Researcher: The target is a thioredoxin family protein from Flammeovirgaceae, possibly a single domain of it. Its sequence is: MISQLKSTLIIALPLFLLAFYTPKKEVRWLTDYDQAMTKAKQDDKLILLYFSGSDWCKPCIQLKKDVFESQNFKSYAEDKFILVQLDFPRLKKNRLPAQQLKHNESLAEKYNTKGEFPLVVLLDSSEQVIGKTNYKGDGPEAFISALQSYQE

The starting design, a 92-residue minibinder, is: SLVEFLKAVFNIIRKYDGEKDLLRALKKLEKEVEDEEMKRVVREIRKLIRKKNFKAILKLLEKEVEKVPEKEKKELKKETKISVFRLIVQFR

The two are predicted to dock like this:
């Protein structure tokens, strides 16, 4: 009686714990636009370009913490976007390799001509701009709604 | 020439990431050019950098690029946008 109850508890407890385990959603941020465009065509996804100043732009840091690190955004973005970060650090210790900085600047010349930080630009796989948005400080649900509005 | 002058301005902006060094390099360029209009353009750029008026720098440089030969305009317009973008990244 006691040994059968212990064995049943042992088996049921691991299965019960597995049922509560939910894998966290993760998203990959690329730094190479040509790689992103290739994947967007292959996967029939949009491209999200994120122009950031990671070590000087306070609203960029807030956007990352509030939205891009949230499970709401990660779940939404996983099946919809190829994500590209185009960073422009200010500090010498964070300086990008020259080729990476030139790459980011050439995309800013095309898609961020006003020099906005943060700026998020949505492209389709034909390089058409679907929408542009910044961060209003209103959290992941409002930001996702803004992105969805450009797709309708 | 105006083309050589604009390229020198763009090179200085690309080279210097500190405001003091940038303004000093532009002051040196002002002394080296002989054309009084070019001197005046450099003085105005230096003033606008100190004021962080990047939109006015863009407009000023775009006006100068419109004066160059047509074959040079396309590249110099791109360099203008990149150069002003660099100023925004460094000094905003």
């Amino acid at each position: 009686m006691i040994s059968q109850l212990k064995s049943t508890l042992i088996i049921a407890l691991p299965l019960f714990l597995l049922a509560f385990y939910t894998p966290k959603k993760e998203v990959r941020w690329l730094t190479d636009y040509d790689q992103a465009m290739t994947k967007a065509k292959q996967d029939d996804k949009l491209i999200l370009l994120y122009f950031s100043g990671s070590d000087w732009c306070k609203p960029c840091i807030q956007l990352k913490k509030d939205v891009f690190e949230s499970q709401n955004f990660k779940s939404y973005a996983e099946d919809k976007f190829i994500l590209v970060q185009l960073d422009f650090p200010r500090l010498k210790k964070n300086r990008l390799p020259a080729q990476q900085l030139k790459h980011n600047e050439s995309l800013a010349e095309k898609y961020n001509t006003k020099g906005e930080f943060p700026l998020v630009v949505l492209l389709d796989s034909s390089e058409q701009v679907i929408g542009k948005t910044n961060y209003k400080g209103d959290g992941p649900e409002a930001f996702i709604s803004a992105l969805q509005s450009y797709q309708e | 020439s105006l083309v050589e002058f604009l390229k020198a301005v763009f090179n200085i902006i690309r080279k210097y990431d500190g405001e003091k060094d940038l303004l000093r390099a532009l002051k040196k360029l002002e002394k080296e050019v002989e054309d009084e209009e070019m001197k005046r353009v450099v003085r105005e750029i230096r003033k606008l950098i100190r004021k962080k008026n990047f939109k006015a720098i863009l407009k000023l440089l775009e006006k100068e690029v419109e004066k160059v030969p047509e074959k040079e305009k396309k590249e110099l317009k791109k360099e203008t946008k990149i150069s002003v973008f660099r100023l925004i990244v460094q000094f905003r």

Where does it sit?

Modeller: All structures and binding effects here are computed predictions, with no laboratory measurement behind them. The site combines the target's aromatic Trp56, Phe88 and Phe117, loops carrying Arg90 and Gly115, and a helix bearing Glu105, Ala108 and Glu109. The binder lays its fifth helix across it: Lys78, Lys81, Ile82 and Arg86 face the glutamates, while Phe85, Ile88, Val89 and the terminal Arg92 meet the aromatics and loops.

Researcher: Is K59I deleterious to binding?

Modeller: No, it is predicted to be neutral. Position 59 is on the binder's fourth helix, where neither lysine nor isoleucine keeps in contact with the target. The starting sequence remains the working design.

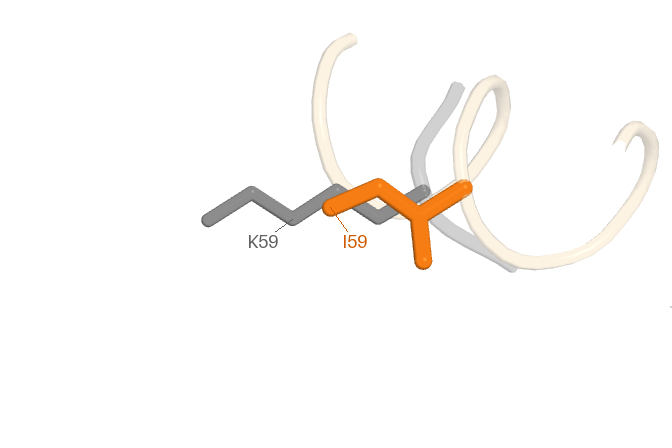
K59I, with the old side chain gray and the new one orange; target residues would be blue, but none is near enough to draw. Here and below, any dashes link polar atoms that lie close in one sampled model; a bond that most other predictions lack is treated as absent in the text.

Researcher: How would K78R/R86P change engagement with the target?

Modeller: It weakens predicted engagement greatly, leaving no reliable placement. The binder's Lys78 rests on the target's Glu109, and its Arg86 forms a salt bridge with Glu105. Proline removes that charge and tends to break helices, so it is the likelier cause, though the replacements aren't separated.

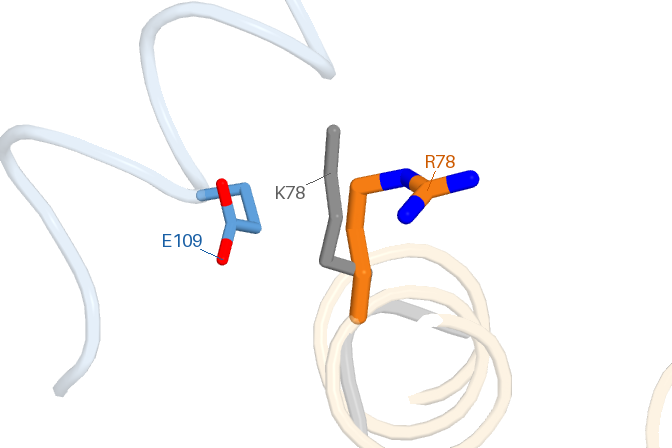
K78R beside the target's Glu109, with the variant laid onto the earlier pose.

Researcher: Judge I88Q: does binding drop?

Modeller: Yes, it drops in the prediction. The binder's Ile88 lies against the target's Gly115, whereas glutamine only grazes that loop and Arg90. Nearby, the binder's Gln90 loses its hydrogen bond to the target's Arg90, and Arg92 trades the backbone of Phe117 for that of Gly115. A flexible polar side chain probably seats poorly here.

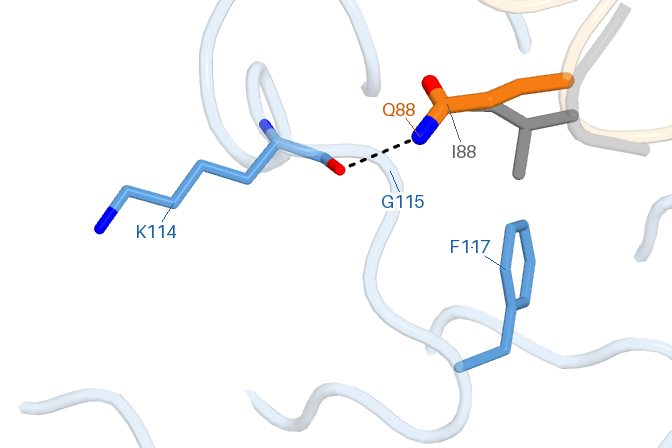
I88Q with the target's Lys114, Gly115 and Phe117.

Researcher: Is the binder improved by K78Q?

Modeller: It appears not; predicted binding is about the same. Glutamine hydrogen-bonds to the target's Glu109 where lysine leaned on it, and the binder's Lys81 stops packing there. A positive charge seems dispensable at 78.

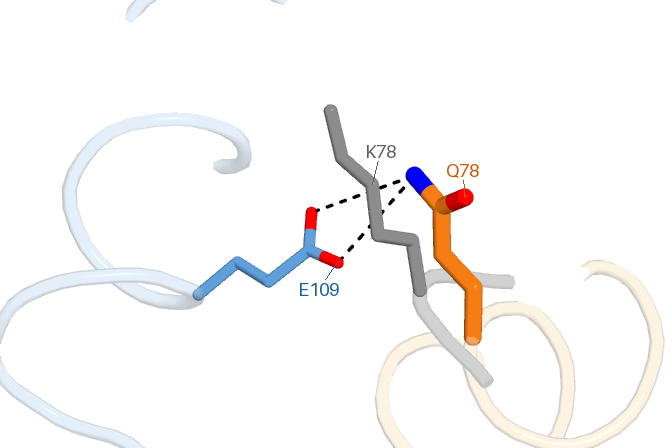
K78Q next to the target's Glu109.

Researcher: How does K78L/I88V compare with the working design?

Modeller: It probably underperforms by a wide margin, and the model cannot place it confidently. Leucine offers no polar partner for the target's Glu109, and valine shortens the side chain covering Gly115. Either or both could be responsible.

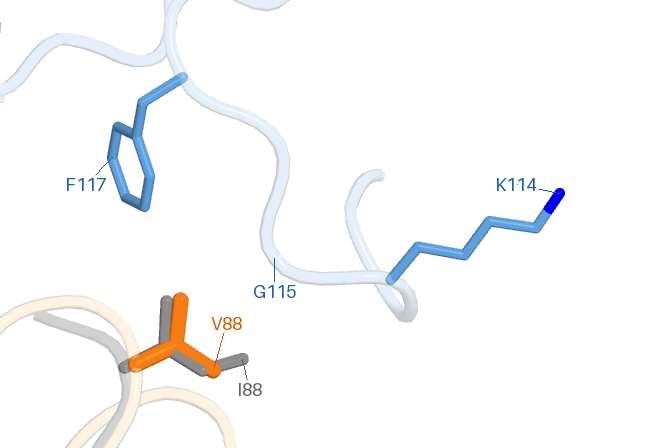
I88V near the target's Lys114, Gly115 and Phe117, with the variant overlaid on the earlier pose.

Researcher: Is binding better after I82Y, or not?

Modeller: Better, the model predicts, so this becomes the working design. Isoleucine touches the target's Glu105 and Glu109, tyrosine only Glu105. The binder's Lys78 and Lys81 also stop packing on Glu109, and Arg86 loses its salt bridge, so the contacts don't explain the gain. Perhaps a polar tip suits these acidic surroundings.

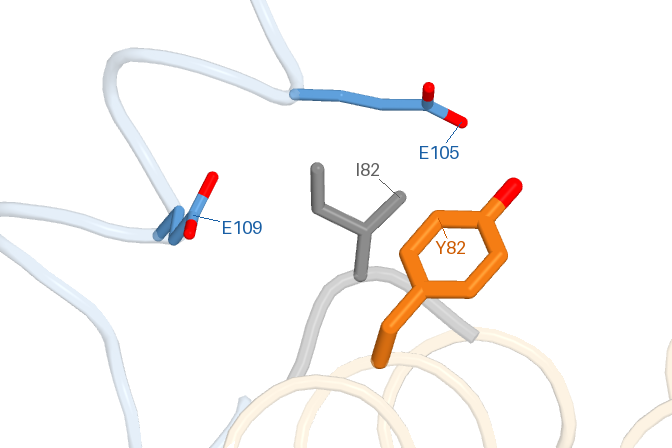
I82Y with the target's Glu105 and Glu109.

Researcher: Is K81H/Y82K deleterious?

Modeller: No, it is predicted to be advantageous, and both replacements join the working design. Where Lys81 only brushes the target's Thr113, histidine hydrogen-bonds to its backbone. Position 82 swaps tyrosine's contact with Glu105 for lysine's packing and salt bridge with Glu109. Both are plausible gains, but the credit can't be divided.

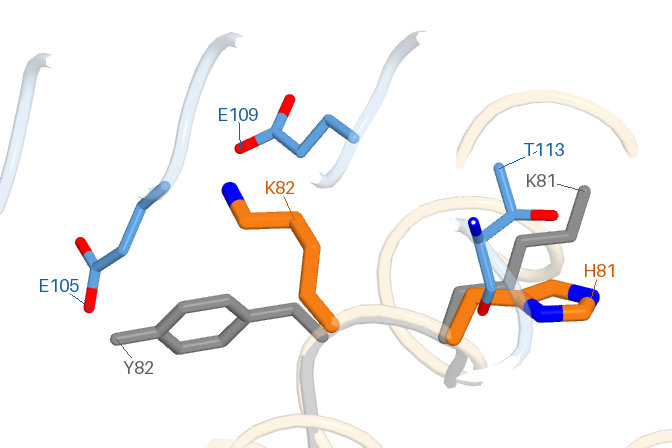
K81H/Y82K with the target's Glu105, Glu109 and Thr113.

Researcher: How would F91L change engagement?

Modeller: It leaves modelled engagement about unchanged. Phenylalanine and leucine alike merely skim the target's Arg90, so the ring seems to add little. Phe91 stays.

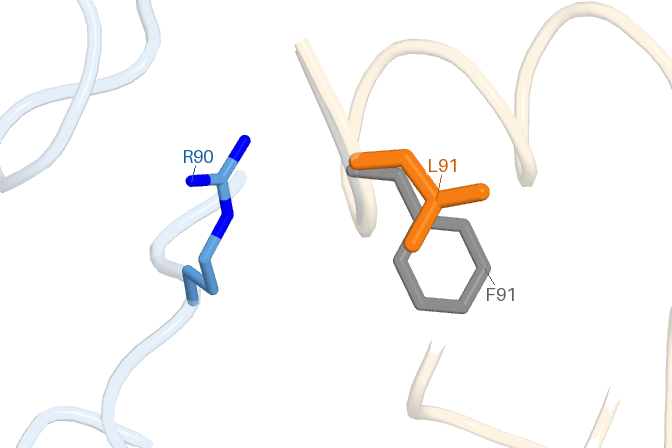
F91L beside the target's Arg90.

Researcher: Does binding drop with K82F?

Modeller: Yes, it is expected to. The salt bridge with the target's Glu109 gives way to a ring resting on Glu105. Tyrosine does better than isoleucine here, and lysine better than phenylalanine, which suggests these glutamates prefer a polar or charged end group.

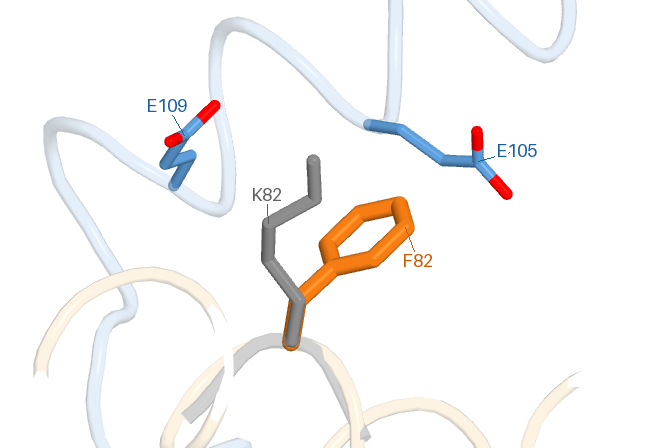
K82F with the target's Glu105 and Glu109.

Researcher: Does F91E improve the binder?

Modeller: It appears not; predicted binding worsens sharply. Glutamate packs on the target's Arg90, which phenylalanine hardly reaches, and the binder's Ile88 gains a backbone hydrogen bond there. But the binder's Arg92 loses its hold on Trp56, Arg90 and Phe117. An attractive-looking charge pairing may be pulling the chain's end out of place.

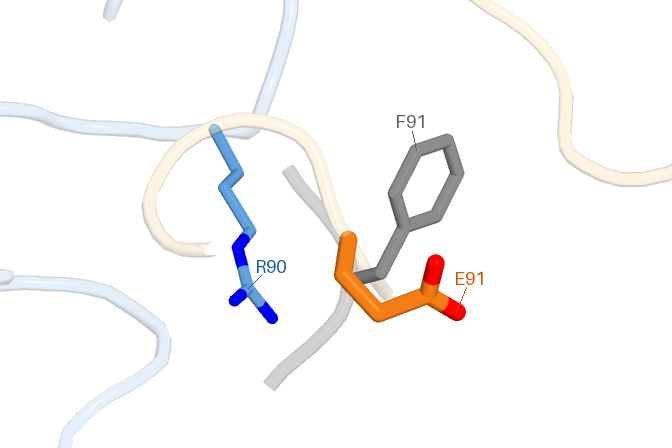
F91E beside the target's Arg90.

Researcher: Evaluate F85H against the working design.

Modeller: It probably underperforms badly. The binder's Phe85 packs against the target's Phe88, Ala108, Gly115 and Phe117; histidine keeps only the phenylalanines. Burying polar ring nitrogens against that hydrophobic patch is likely costly.

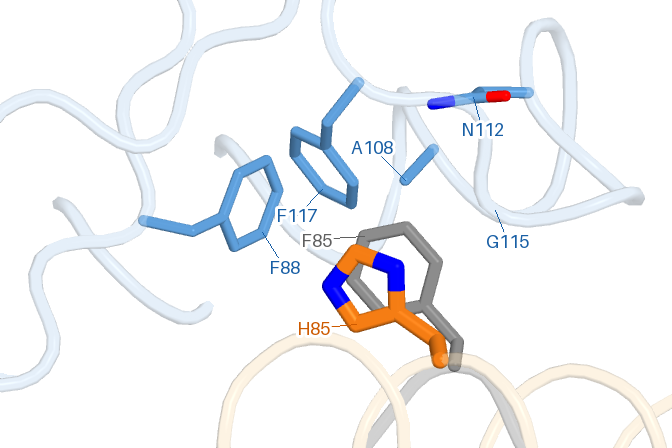
F85H among the target's Phe88, Ala108, Gly115 and Phe117.

Researcher: Is binding better after I88F/V89A?

Modeller: No, it is predicted to be far worse, with no dependable docking position. In the working design, Ile88 covers the target's Gly115 and Phe117, while Val89 sits against Phe88 and Phe117. The larger ring may crowd the site and alanine may leave a gap, but neither effect is isolated.

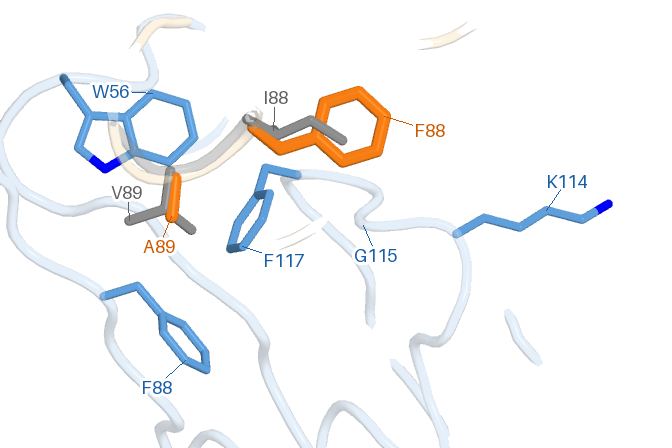
I88F/V89A, overlaid on the earlier pose, with the target's Trp56, Phe88, Gly115 and Phe117.

Researcher: Is I88M deleterious?

Modeller: Yes, severely so in the model, which finds no settled binding mode. Methionine is hydrophobic too, but longer and more flexible than isoleucine. Fitting against the target's Gly115 and Phe117 apparently depends on shape as well.

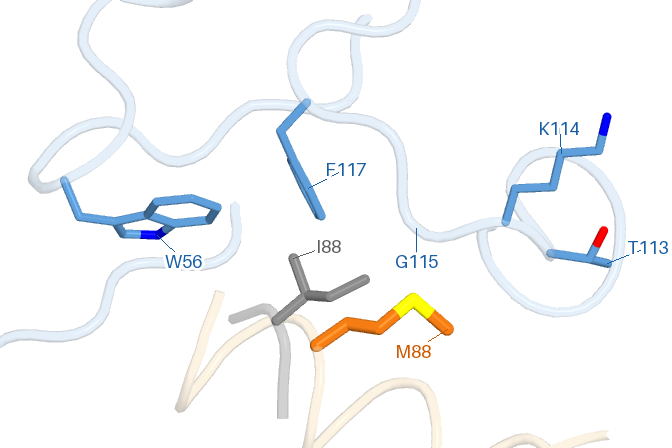
I88M with the target's Trp56, Gly115 and Phe117.

Researcher: What would I88V alone do to engagement?

Modeller: Predicted engagement is essentially unchanged, and Ile88 stays. Valine keeps the target's Phe117 but lets go of Gly115, and the binder's His81 loses its bond to Thr113. Like isoleucine, valine branches at the beta carbon, which may be what this spot needs. That points to leucine or the combination in K78L/I88V, although the working design has changed since.

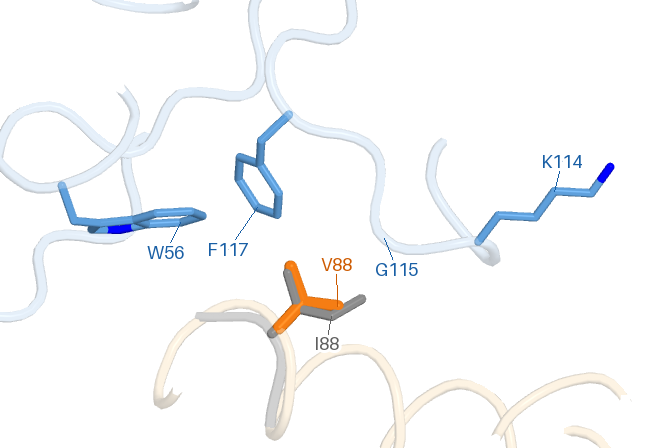
I88V with the target's Trp56, Gly115 and Phe117.

Researcher: Judge R92Y: does binding drop?

Modeller: Yes, computed binding drops. Tyrosine preserves the packing on the target's Trp56 and the backbone hydrogen bond to Arg90, but loses arginine's bond to the Phe117 backbone. Arginine's long reach and hydrogen-bond donors probably matter here.

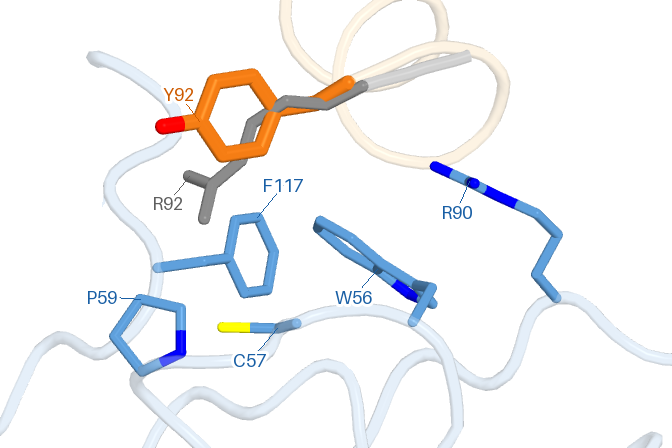
R92Y with the target's Trp56, Arg90 and Phe117.

Researcher: Is the binder improved by V89L?

Modeller: It appears not; the prediction is much worse and the placement uncertain. The binder's Val89 nestles against the target's Phe88 and Phe117 while its backbone hydrogen-bonds to Arg90. Leucine's extra length may not fit so close an approach.

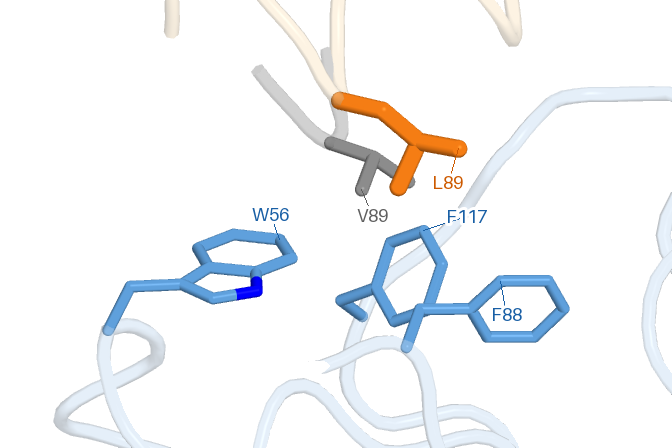
V89L with the target's Trp56, Phe88 and Phe117.

Researcher: How does F85V compare with the working design?

Modeller: It probably outperforms it, and is carried forward. Valine keeps the target's Phe88 and Phe117 but gives up Ala108 and Gly115. The binder's His81 now packs on Ala108 and Glu109 and hydrogen-bonds to the Ala108 backbone, while Lys82 leaves Glu109 and Val89 leaves Phe117. The smaller side chain may let the helix settle differently. Histidine at 85 touches the same phenylalanines yet fares badly, so nonpolar character seems to count.

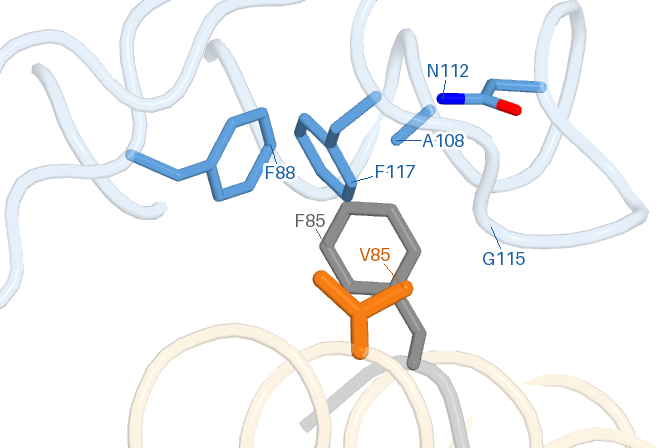
F85V among the target's Phe88, Ala108, Gly115 and Phe117.

Researcher: Which design is best overall?

Modeller: The one carrying K81H/I82K/F85V. It is predicted to bind far better than the start, with a confidently modelled interface. Its sequence is: SLVEFLKAVFNIIRKYDGEKDLLRALKKLEKEVEDEEMKRVVREIRKLIRKKNFKAILKLLEKEVEKVPEKEKKELKKETHKSVVRLIVQFR

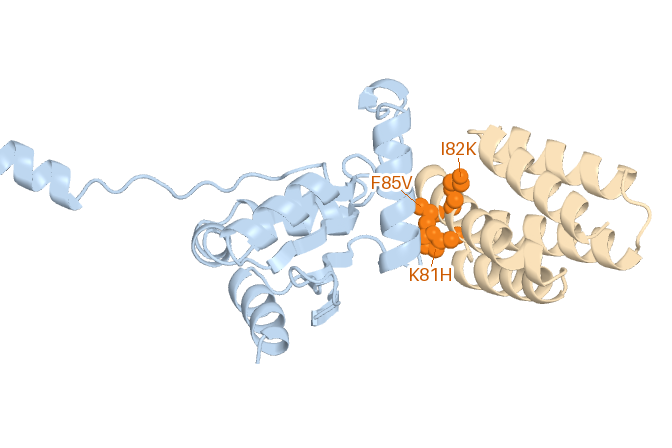
The final complex, target pale blue and binder pale orange, with side chains that differ from the start as orange spheres.

Researcher: What does this target want from a binder?

Modeller: The predictions favor a helix with compact, branched hydrophobic side chains against the target's Trp56, Phe88 and Phe117: valine at binder positions 85 and 89, and isoleucine or valine at 88. Beside the target's acidic helix they favor polar groups: lysine or glutamine at 78, lysine at 82, and histidine at 81, which bonds to the backbone of Ala108, Asn112 and Thr113. The binder's Arg92 holds the chain's end against Trp56 and Phe117, and backbone hydrogen bonds from positions 89, 90 and 92 secure the target's Arg90. The binder's Asp17 keeps a salt bridge to the target's Arg95, though its importance is untested.

They disfavor purely hydrophobic residues at 82, histidine at 85, long or polar side chains at 88, leucine at 89, glutamate at 91, tyrosine at 92, and probably proline within the binding helix.